# Substitutions in a nanobody against a manganese transport regulator

The target is a manganese transport regulator from the Terrabacteria group.

Target sequence: MHLSDFHTFRGYEILDREKKKLTPSMEDYMEMIYRLCMNSPYVRMNQLAEKLNVRTSSSTKIVQKLNALDLVHYEKYGLIELSEKGKILGEYLYHRHHVIERFLELIGNQGSVLKDTELIEHYIRPELLHHLECFNAFMNQNKDIKERYEAFIDKEMNQH

Starting nanobody, numbered sequentially: QVQLVESGGGSVQAGGSLRLSCAASGRTSSLYAMAWFRQAPGKERENVAVIKTSDGDTYYAESVKGRFTISRDNAKNTVYLQMNSLKPEDTAVYYCAAETYNPSNPFSILYYDYWGQGTQVTVSS

All structures and binding effects here are computed estimates that would need confirming by experiment.

## Step 1: Y101W/N105D/L110M

In the binder's CDR3 loop, Y101 rests against target Y94, H95 and H98, hydrogen bonding to H95. Binder N105 has no stable contact, and L110 meets target E133. Do these substitutions give the target a stronger partner?

Result: Yes, a stronger predicted partner. This becomes the reference, the design on which further substitutions are made.

W101 keeps the same neighbours but hydrogen bonds to target H98 and, through the backbone, Y94. M110 spreads across target E133, C134 and A137. Binder D113 gains a bond to target N140, while binder R45, N102 and S104 each lose a contact. The broader ring and flexible methionine may cover the helices better, though their effects cannot be separated.

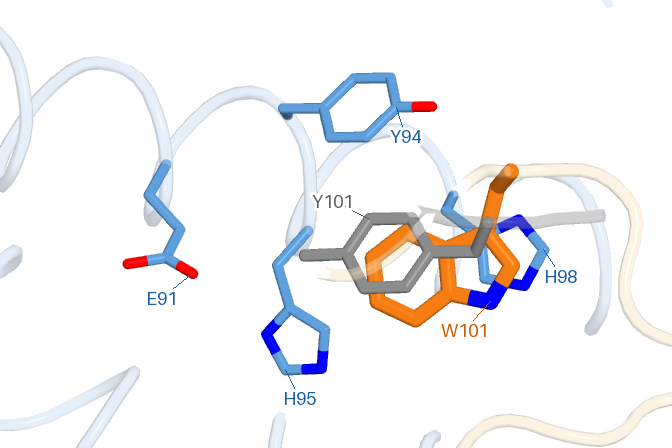
Y101W beside target E91, Y94, H95 and H98, with the old side chain gray, the new one orange and the target blue. Here and below, any dashes link polar atoms that lie close in one sampled model; the text follows the consensus of the predictions, so the two can differ.

## Step 2: W101N/N102V/I109N

Binder W101 covers target Y94, H95 and H98, N102 grazes target M38 and Y94, and I109 leans on target Q141. Would these substitutions hurt how the binder sticks?

Result: Yes, they are predicted to hurt badly.

No reliable bound arrangement emerges. Losing the large ring is a plausible cause, but the other substitutions may contribute.

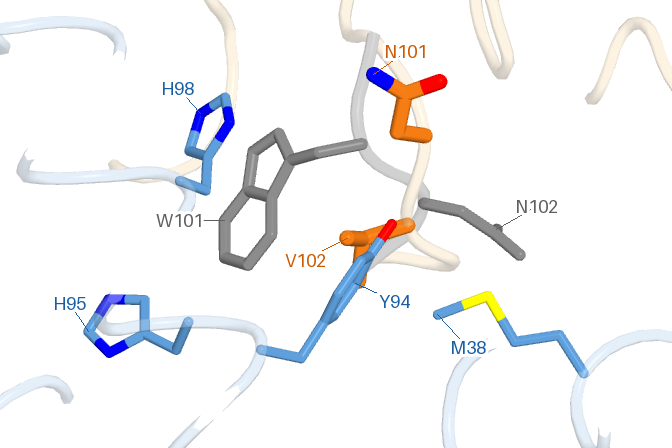
W101N and N102V overlaid on the reference pose, with target M38, Y94, H95 and H98.

## Step 3: M110I/Y111W/D113Q

Binder M110 lies across target E133, C134 and A137, and Y111 against target H95. D113 hydrogen bonds to target H98 and N140 and forms a salt bridge with target R102. Does this combination impair binding?

Result: Yes, modelled binding is severely impaired.

The binder cannot be placed with confidence. Branching at 110, bulk at 111 or the lost charge at 113 could each be responsible.

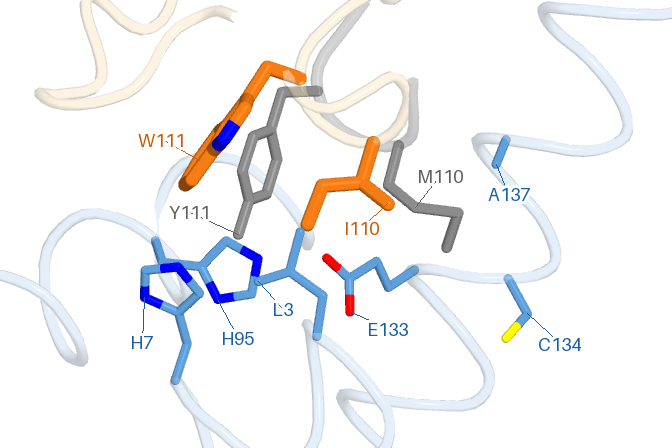
M110I and Y111W overlaid on the reference pose, near target H95, E133, C134 and A137.

## Step 4: Y111H

Binder Y111 sits against target H95, and histidine offers a smaller ring. Should Y111H count as a gain-of-binding variant?

Result: Yes, it is expected to gain binding, and it becomes the reference.

H111 contacts target M1 instead. A compact polar ring may fit more easily near the target's N terminus, although the contact swap alone does not explain the gain.

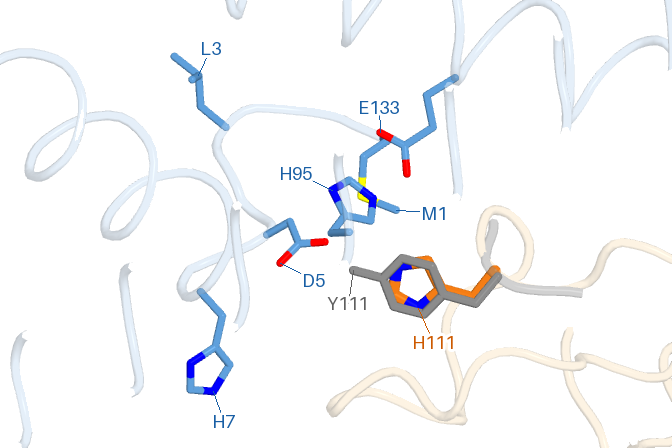
Y111H with target M1, L3, D5, H7, H95 and E133.

## Step 5: D113S

Binder D113 now hydrogen bonds to target H98 and lies against target R102, with a backbone bond there too. Does serine make the binder a stronger partner?

Result: No, a weaker one in the prediction.

S113 bonds to target R102, which also gains a salt bridge to binder E99 and a hydrogen bond to binder T100. However, positions 113 and 101 both lose their bonds to target H98, suggesting that engaging this histidine matters more than extra links to the arginine.

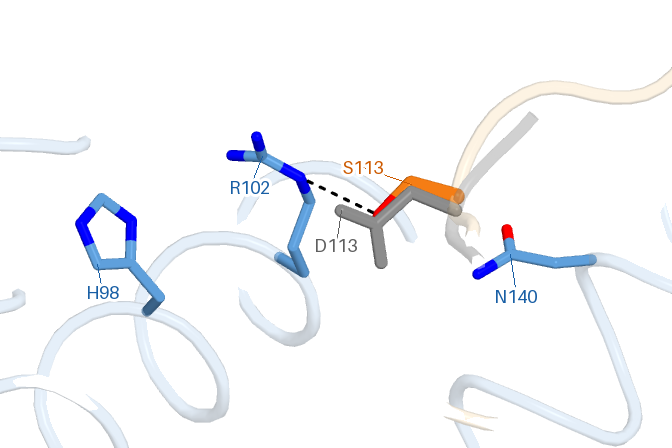
D113S with target H98, R102 and N140.

## Step 6: M110W

Binder M110 stretches its flexible chain over target E133, C134 and A137. Would tryptophan hurt the binder's grip?

Result: Yes, it is predicted to hurt greatly.

No dependable complex emerges. The rigid double ring is probably too bulky for this patch.

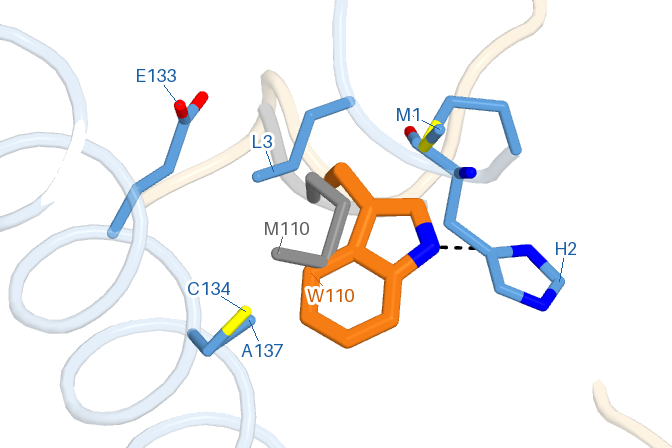
M110W with target M1, H2, L3, E133, C134 and A137.

## Step 7: M110F

Here a single ring replaces the same methionine beside target E133, C134 and A137. Does M110F impair binding?

Result: Yes, computed binding is impaired, though less than with tryptophan.

F110 reaches the same three residues, while the backbone bond to target Y94 passes from binder W101 to N102. Both aromatic substitutions suggest that this surface prefers a slim, adaptable chain.

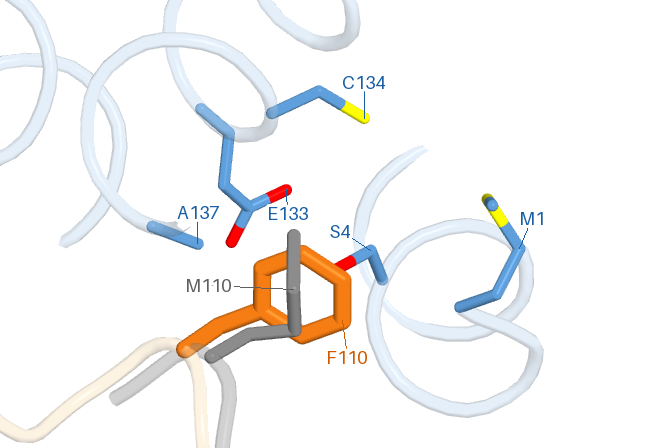
M110F with target M1, S4, E133, C134 and A137.

## Step 8: W101T

Binder W101 covers target Y94, H95 and H98, with hydrogen bonds to Y94 and H98. Is W101T a gain-of-binding variant?

Result: No, it shows a large predicted loss.

T101 still touches target Y94 and H98, but the H95 contact and both bonds disappear. The binder shifts, and its S104 loses a bond to target E91. A broad ring at 101 probably holds the loop in position.

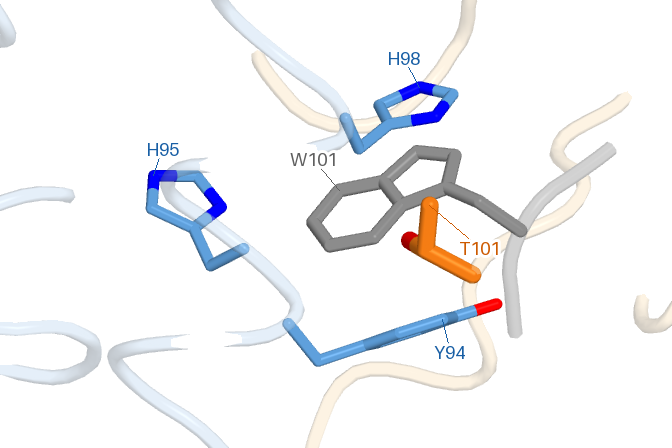
W101T with target Y94, H95 and H98.

## Step 9: Y112G

Binder Y112 only brushes target N140. Would removing its side chain hurt how the binder sticks?

Result: Yes, it is expected to hurt severely.

The variant has no convincing placement, which so slight a contact does not explain. Tyrosine may support the shape of CDR3, whereas glycine could loosen it.

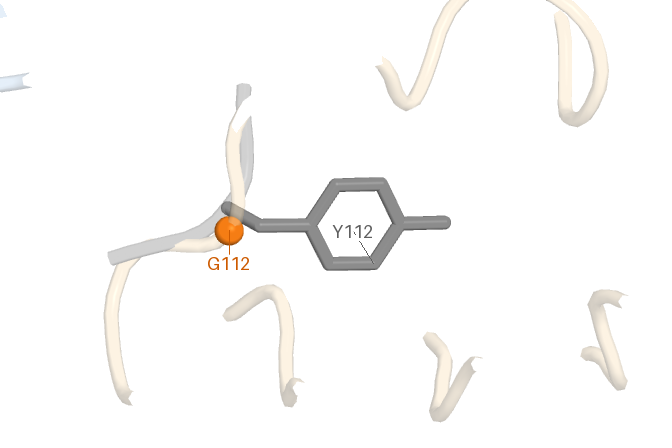
Y112G overlaid on the reference pose, with no target residue close enough to draw.

## Step 10: I109Q

Binder I109 rests its hydrophobic side chain on target Q141. Does glutamine here impair binding?

Result: Yes, predicted binding is heavily impaired.

The bound arrangement becomes uncertain. A polar amide may be costly here if it gives up water without finding a hydrogen-bond partner.

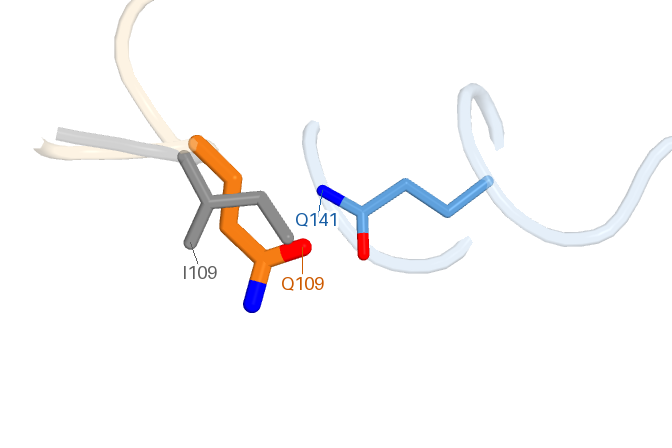
I109Q with target Q141.

## Step 11: S108N

Binder S108 makes no lasting contact with the target. Should S108N be considered a gain of binding?

Result: No, the computed effect is neutral, and the reference keeps serine.

N108 finds no steady partner either, so the position seems to accept either small polar residue.

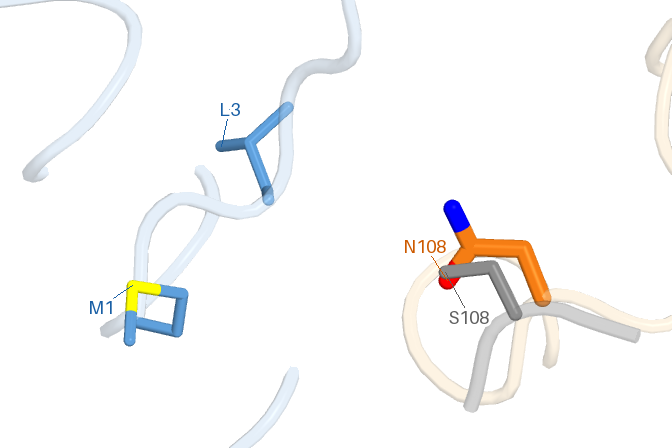
S108N with target M1 and L3.

## Step 12: E99L

Binder E99, early in CDR3, has no consistent target contact. Does leucine give the target a stronger partner?

Result: Yes, a stronger modelled partner, which becomes the reference.

L99 also stays off the target. Binder N102 now rests against target M38 and takes over from W101 the backbone bond to target Y94, while binder Y114 bonds to target R102. Exchanging a charge for a hydrophobic chain may help indirectly by settling the loop.

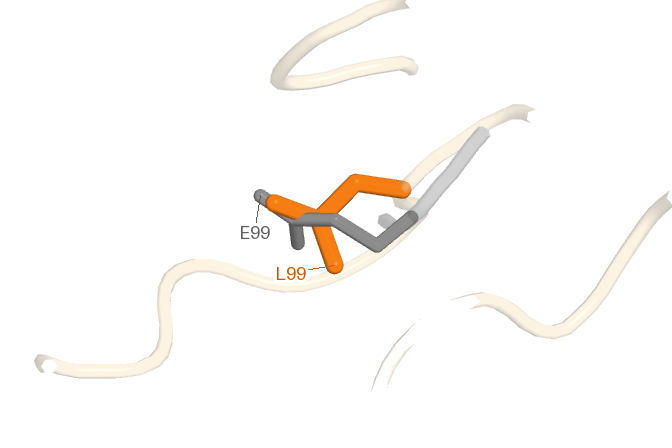
E99L, with no target residue near enough to show.

## Step 13: S108N/I109G/H111Y

Binder S108 has no stable contact, I109 meets target Q141, and H111 now only skims target H95 and E133. Would these substitutions hurt binding?

Result: No, the prediction shows no real effect, and the reference stays.

N108 remains free, G109 grazes target Q141, and Y111 lies against target H95. Binder Q117 loses its contact with target K143. Isoleucine's packing appears dispensable in this combination, so the trouble with I109Q may be the added amide.

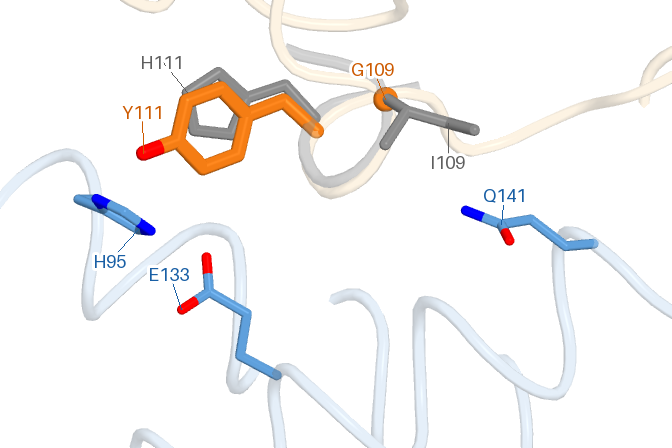
H111Y and I109G with target H95, E133 and Q141.

## Step 14: W101E/D105G/D113Y

Binder W101 covers target Y94, H95 and H98, D105 brushes target S4, and D113 bonds to target H98 and R102. Does replacing all three impair binding?

Result: Yes, binding is predicted to fall sharply.

No trustworthy complex results. Both hydrogen-bond partners of target H98 are replaced, a likely cause given steps 5 and 8, though no substitution is isolated here.

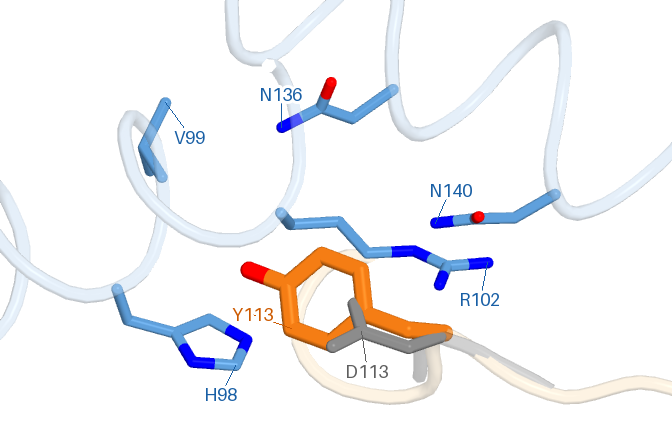
D113Y overlaid on the reference pose, with target H98, V99, R102, N136 and N140.

## Step 15: D57S/I109G/H111Y

Binder D57, in CDR2, has no steady contact. I109 leans on target Q141, and H111 lightly touches target H95 and E133. Is this a gain-of-binding variant?

Result: No, modelled binding is about the same, and the reference stands.

S57 stays off the target, G109 makes a backbone bond to target Q141, and Y111 skims target D5, H95 and E133. Binder Q117 again loses target K143. Small gains and losses may cancel.

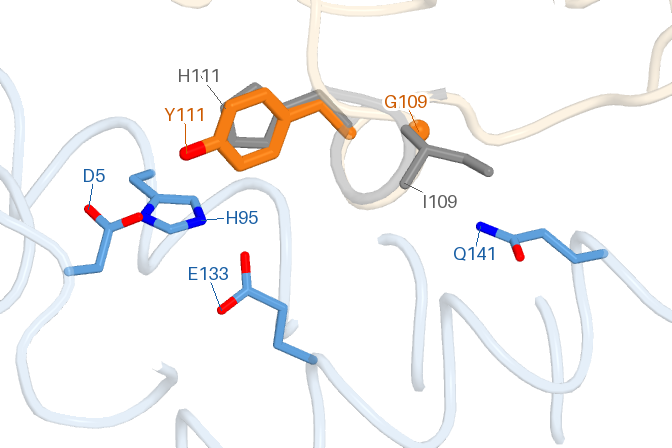
H111Y and I109G with target D5, H95, E133 and Q141.

## The design with E99L/Y101W/N105D/L110M/Y111H

The best design is the reference from step 12, which carries the substitutions of steps 1, 4 and 12. It is predicted to bind far better than the start, with a confidently modelled interface.

Final sequence: QVQLVESGGGSVQAGGSLRLSCAASGRTSSLYAMAWFRQAPGKERENVAVIKTSDGDTYYAESVKGRFTISRDNAKNTVYLQMNSLKPEDTAVYYCAALTWNPSDPFSIMHYDYWGQGTQVTVSS

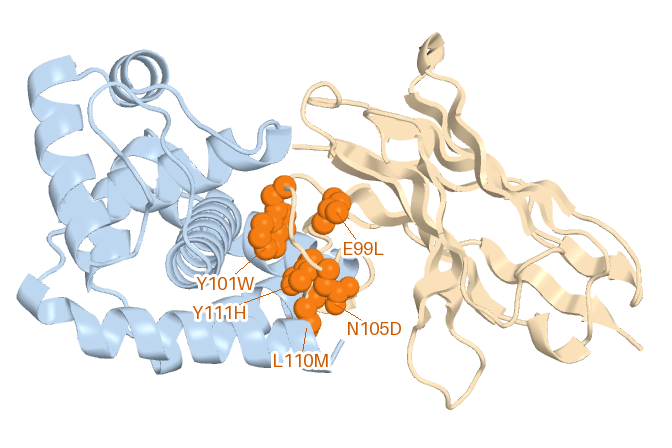
The final complex, with the target pale blue, the binder pale orange and side chains that differ from the start as orange spheres.

## What this target wants

The predictions favor a CDR3 with a broad aromatic ring at 101 against target Y94, H95 and H98, a flexible methionine at 110 across target E133, C134 and A137, and aspartate at 113 beside target H98 and R102. Binder N102, S104 and Y114 add hydrogen bonds, while framework W115 meets target N140 and Q141, and Q117 meets target K143.

They also favor leucine at 99 and tyrosine at 112, despite little or no target contact. Histidine at 111 helps as a single substitution, although tyrosine does about as well alongside G109. Position 108 accepts serine or asparagine.

The predictions argue against threonine at 101, aromatic rings at 110, serine at 113, glutamine at 109 and glycine at 112.